# Tuning a minibinder against a SUKH-4 immunity protein

The starting design is a 94-residue minibinder that lays two helices against its target, a SUKH-4 immunity protein from Actinomycetes.

Target sequence: MNDEQIARDLADRAEIPYPGEWQRPPFRELRLGDRVFALVASDPGLSDIGVDRADGGVWLLPAEGESAQLNTSAAAFTACSKMYAAAAAEAERLAAADVGDDEDEDRGDAFTEYVLERLAAVDPVAVEDENGLWSVAAEELGYSLPL

Starting design: MSESDEKLIEKINNDVDGFVMITNKFAEDAGVKVDVEIVVGEDDGDLKELTLIITIKAEESEKSKKVIKKVKKRFKKLSKKLFNKFEAFKKAKQ

On the binder's first helix, F19 rests against target Y143, and F26 against target A95 and the L145–L147 tail. On the second, K70, K73, R74 and K77 form salt bridges along the target's acidic D101–D109 stretch, while K80 and K81 pair with target E130 and E140. All structures and outcomes here come from computation, with no experimental measurement.

## I22Q

What happens when binder I22, on the first helix, becomes glutamine?

Result: I22Q is predicted to improve binding greatly. Isoleucine only grazes target Y143 and S144, whereas glutamine settles against S144, perhaps because an amide better suits this polar neighbour. Elsewhere, binder V71 gains contact with target L147, and binder D15 no longer crowds the like-charged target E140. This mutant becomes the current lead.

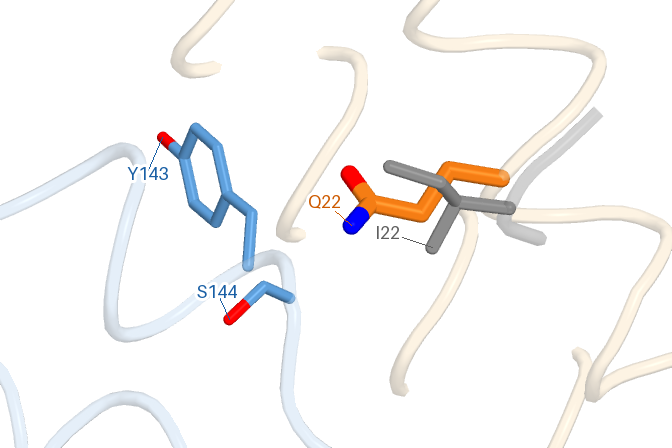
I22Q, with the old side chain in gray, the new one in orange, and target Y143 and S144 in blue. Dashes in these pictures mark polar contacts in a single prediction; the text follows the consensus of the predictions, so the two can differ.

## R74E

What does reversing the charge of binder R74, on the second helix, do?

Result: R74E is a far poorer predicted binder than the current lead. Arginine pairs with target D106, hydrogen-bonds to the backbone of Y143 and L145, and lies against Y143 and L147. The mutant cannot be placed reliably, probably because glutamate cannot donate those bonds and repels D106.

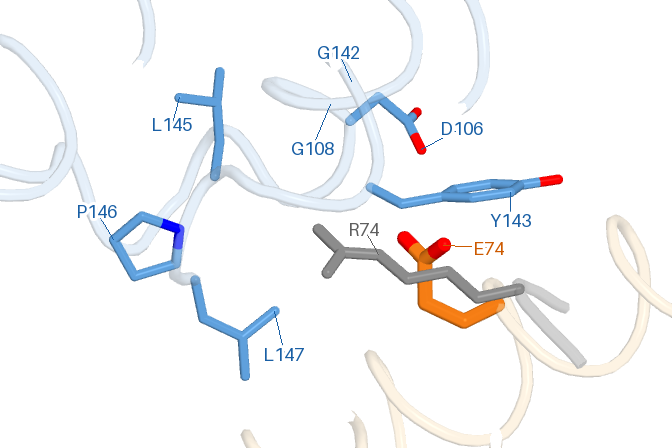
R74E with target D106, Y143, L145 and L147 among its neighbours.

## K81Q

How does neutral glutamine compare with binder K81, further along that helix?

Result: K81Q ranks higher. In the current lead, lysine simply touches target V136. Glutamine keeps that contact and adds a hydrogen bond to target E139, which may explain the gain, together with a restored salt bridge between binder K80 and target E130. The change joins I22Q in the current lead.

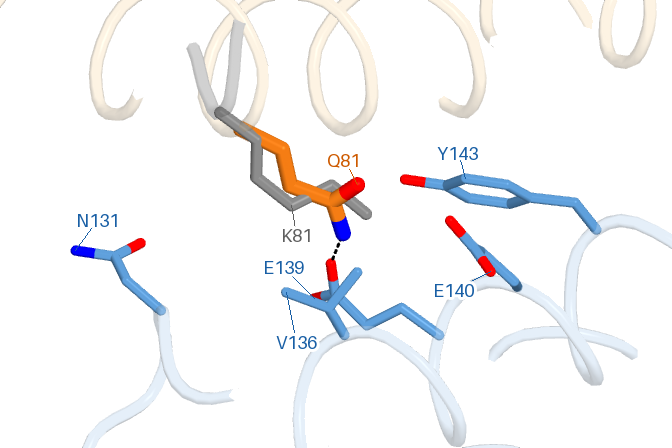
K81Q near target V136, E139, E140 and Y143.

## K77I

What if binder K77, on the second helix, becomes hydrophobic isoleucine?

Result: K77I is predicted to be severely damaging. Lysine offers its charge to target D109 while leaning on Y143. Isoleucine cannot form the salt bridge, a likely reason that no dependable binding arrangement emerges.

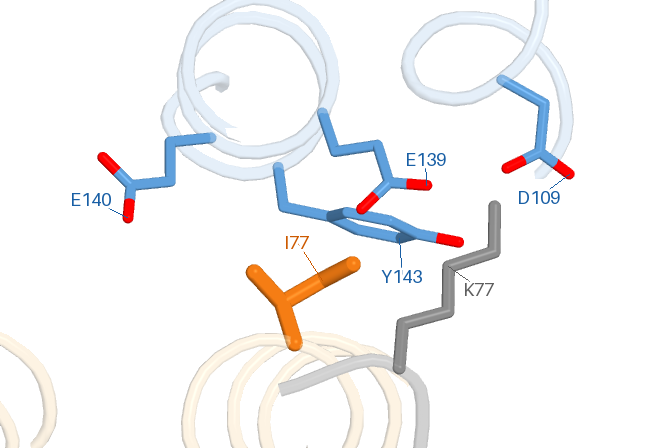
K77I beside target D109, E139, E140 and Y143.

## K73L

How does leucine fare one turn earlier, at binder K73?

Result: K73L ranks far lower. Lysine bridges target E105 and D109, and with leucine the binder's placement becomes uncertain. This acidic patch appears to need a positive partner.

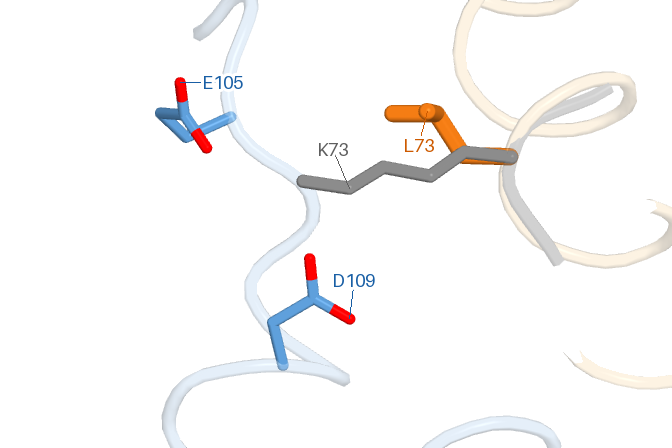
K73L laid onto the earlier design's pose, with target E105 and D109.

## V67S

What follows when binder V67, on the second helix, becomes small, polar serine?

Result: V67S is predicted to impair binding sharply. Valine sits against target L147, which serine scarcely reaches, and binder V71 also loses contact with L147. The target's last residue probably loses useful hydrophobic cover.

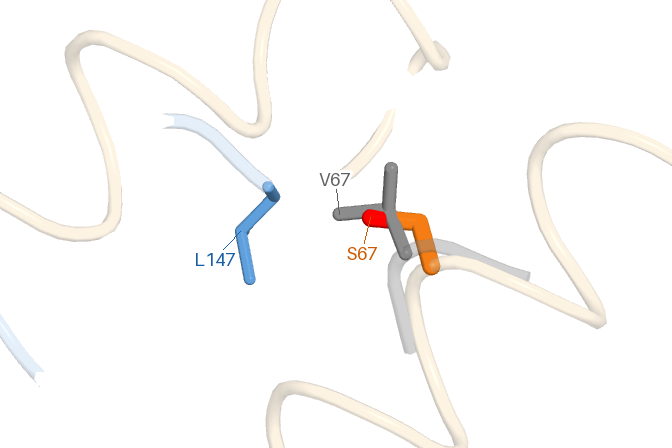
V67S next to target L147.

## V67M

And what about the longer, hydrophobic methionine at binder V67?

Result: V67M also ranks far below the current lead. Methionine still touches target L147, but binder V71 loses its contact there, and binder K70 loses its backbone bond to L147 and its packing against target D106. The extra length may disturb a close fit, and valine stays.

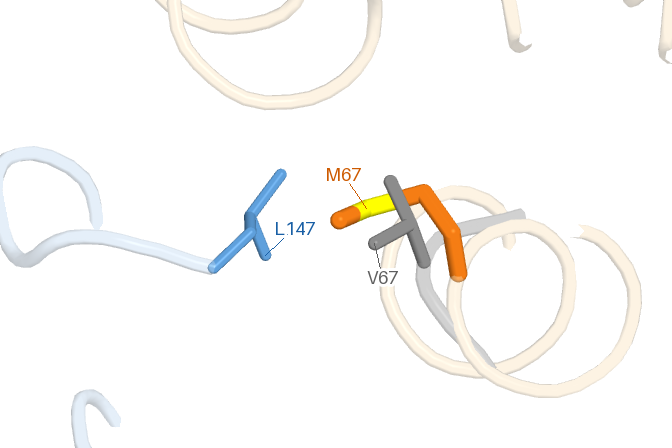
V67M next to target L147.

## K80R

Does it matter whether binder position 80, on the second helix, carries lysine or arginine?

Result: K80R is predicted to be highly advantageous. Lysine makes a salt bridge with target E130. Arginine instead pairs with target E139, lies along E130, and hydrogen-bonds to N131 and the E130 backbone. Its broad guanidinium group seems well suited to linking this loop and helix. The change is carried into the current lead.

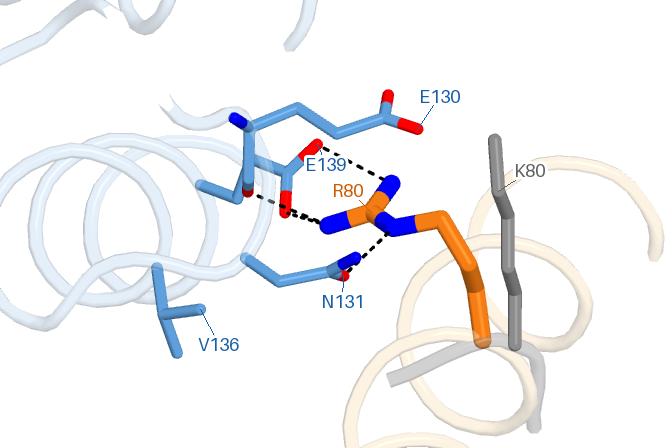
K80R among target E130, N131, V136 and E139.

## K25A

What is the effect of trimming binder K25, on the first helix, to alanine?

Result: K25A is predicted to be tolerated, ranking about level with the current lead. Neither side chain makes lasting contact with the target, which fits that outcome. The change is not kept.

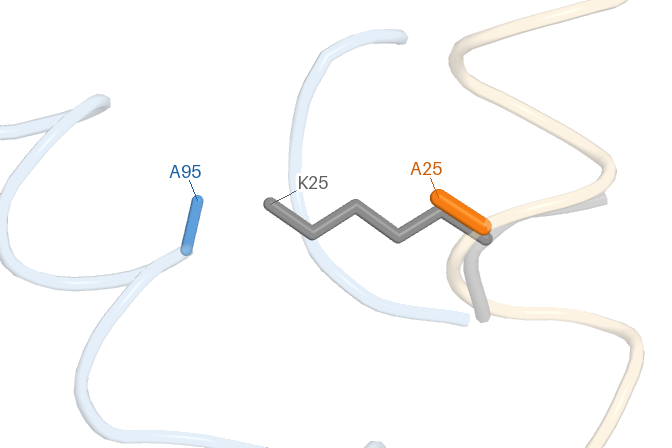
K25A shown with target A95.

## F26K

How does lysine compare with the aromatic ring of binder F26?

Result: F26K is a poorer predicted binder. Phenylalanine spans target A95, D98 and L145–L147. Lysine gains a salt bridge to D98 and a hydrogen bond to the A95 backbone, but gives up L145 and L147. The polar gains apparently fail to repay the lost hydrophobic contact.

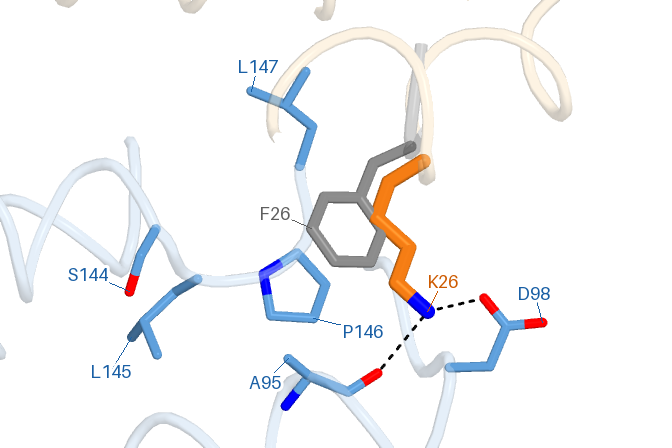
F26K with target A95, D98 and S144–L147.

## K70R

What does arginine do in place of binder K70, on the second helix?

Result: K70R is predicted to impair binding greatly. Lysine pairs with target D101, hydrogen-bonds to the E103 and L147 backbones, and touches D106 and L147. The mutant yields no trustworthy model of the complex. Since the charge is unchanged, arginine's size or bonding geometry is the likely obstacle.

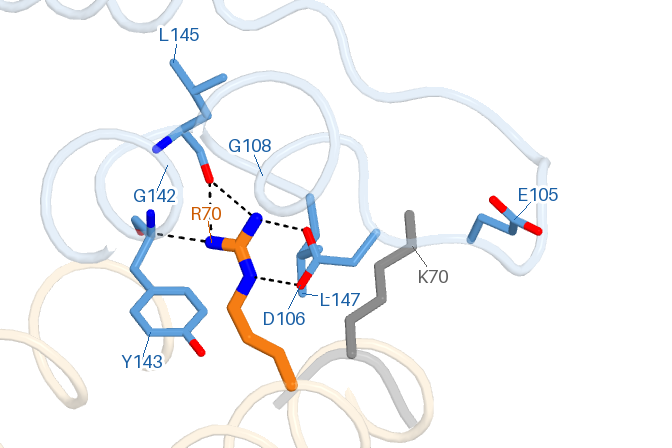
K70R near target E105, D106, Y143 and L147.

## L78W

What happens when binder L78, on the second helix, grows to tryptophan?

Result: L78W ranks lower. Leucine only brushes target Y143, while tryptophan presses against it and adds a backbone hydrogen bond. However, binder F19 loses its contact with Y143, and binder Q81 its bond to target E139. The large ring may displace more useful interactions.

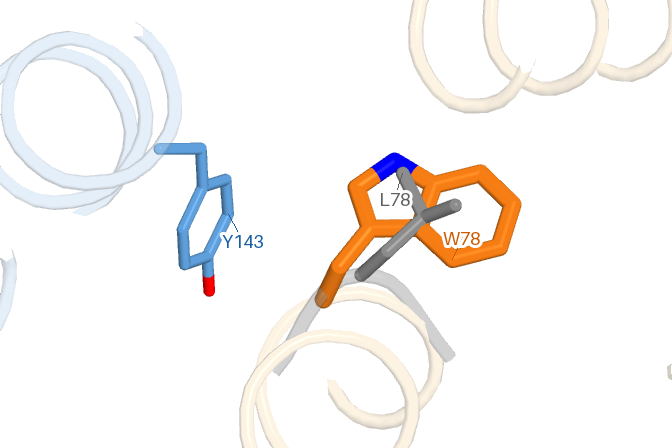
L78W beside target Y143.

## R80N

How does the shorter, neutral asparagine perform at binder R80?

Result: R80N is a much poorer predicted binder. Arginine's links to target E130, N131 and E139 vanish, and asparagine forms no persistent replacement. Both reach and charge may matter, though this mutant cannot separate them.

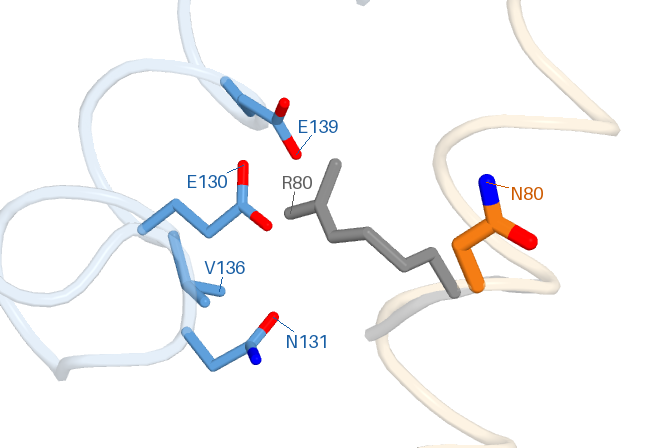
R80N with target E130, N131, V136 and E139.

## F19Y

What comes of adding a hydroxyl to binder F19, on the first helix?

Result: F19Y is predicted to be strongly damaging. Tyrosine keeps the contact with target Y143 and adds a hydrogen bond to E140. Meanwhile, binder R80 loses its hold on target E130, and binder R74 its bond to the target P146 backbone. These indirect losses may contribute, but the local contacts alone do not explain so large a drop.

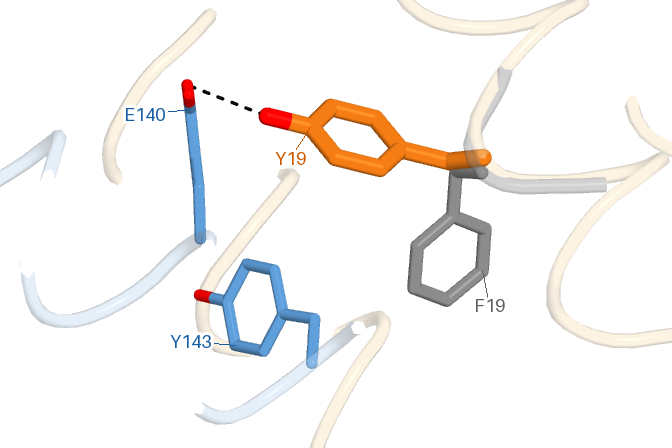
F19Y beside target E140 and Y143.

## F26L

What if binder F26 becomes leucine, hydrophobic but without a ring?

Result: F26L ranks about the same as the current lead. Leucine gives up target A95, D98 and P146, picks up S144, and retains L145 and L147. Taken with F26K, this suggests that covering those target leucines matters more than aromaticity. F26 is retained.

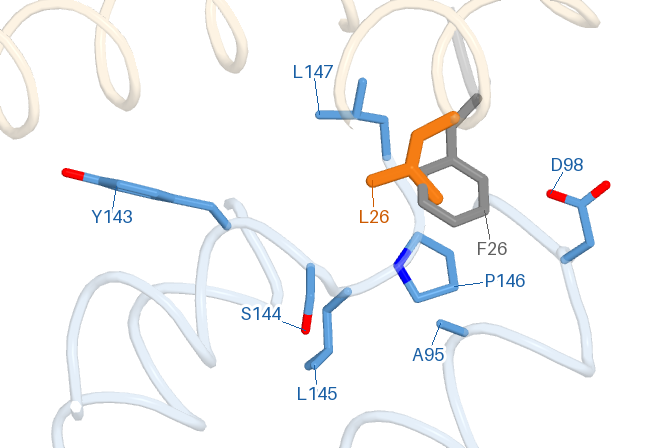
F26L with target A95, D98 and Y143–L147.

## The final design

The best design combines I22Q, K81Q and K80R. It is a far better predicted binder than the start, with a confidently modelled interface.

Final sequence: MSESDEKLIEKINNDVDGFVMQTNKFAEDAGVKVDVEIVVGEDDGDLKELTLIITIKAEESEKSKKVIKKVKKRFKKLSRQLFNKFEAFKKAKQ

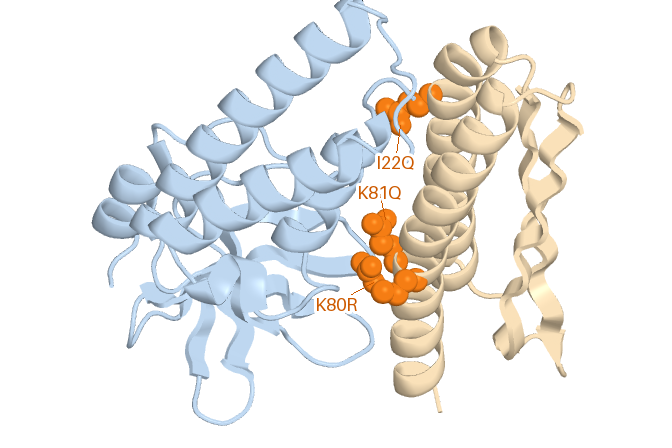
The final complex, with the target in pale blue, the binder in pale orange, and side chains that differ from the start as orange spheres.

## What this target wants from a binder

The predictions favor a positively charged helix facing the target's acidic D101–D109 stretch, with binder lysines at 70, 73 and 77 and arginine at 74. Shape appears to count alongside charge: lysine is preferred to arginine at binder 70, but arginine is preferred at 80, where it links target E130, N131 and E139. Glutamine suits binder 22, against target S144, and binder 81, beside target V136 and E139.

Around the target's Y143 and tail, the predictions favor well-fitted hydrophobic groups on the binder: phenylalanine at 19, phenylalanine or leucine at 26, and valine at 67. They argue against removing or reversing the charges at 73, 74, 77 and 80, and against serine or methionine at 67. They also disfavor lysine at 26, tryptophan at 78 and tyrosine at 19, each of which gains a local bond while established contacts are lost.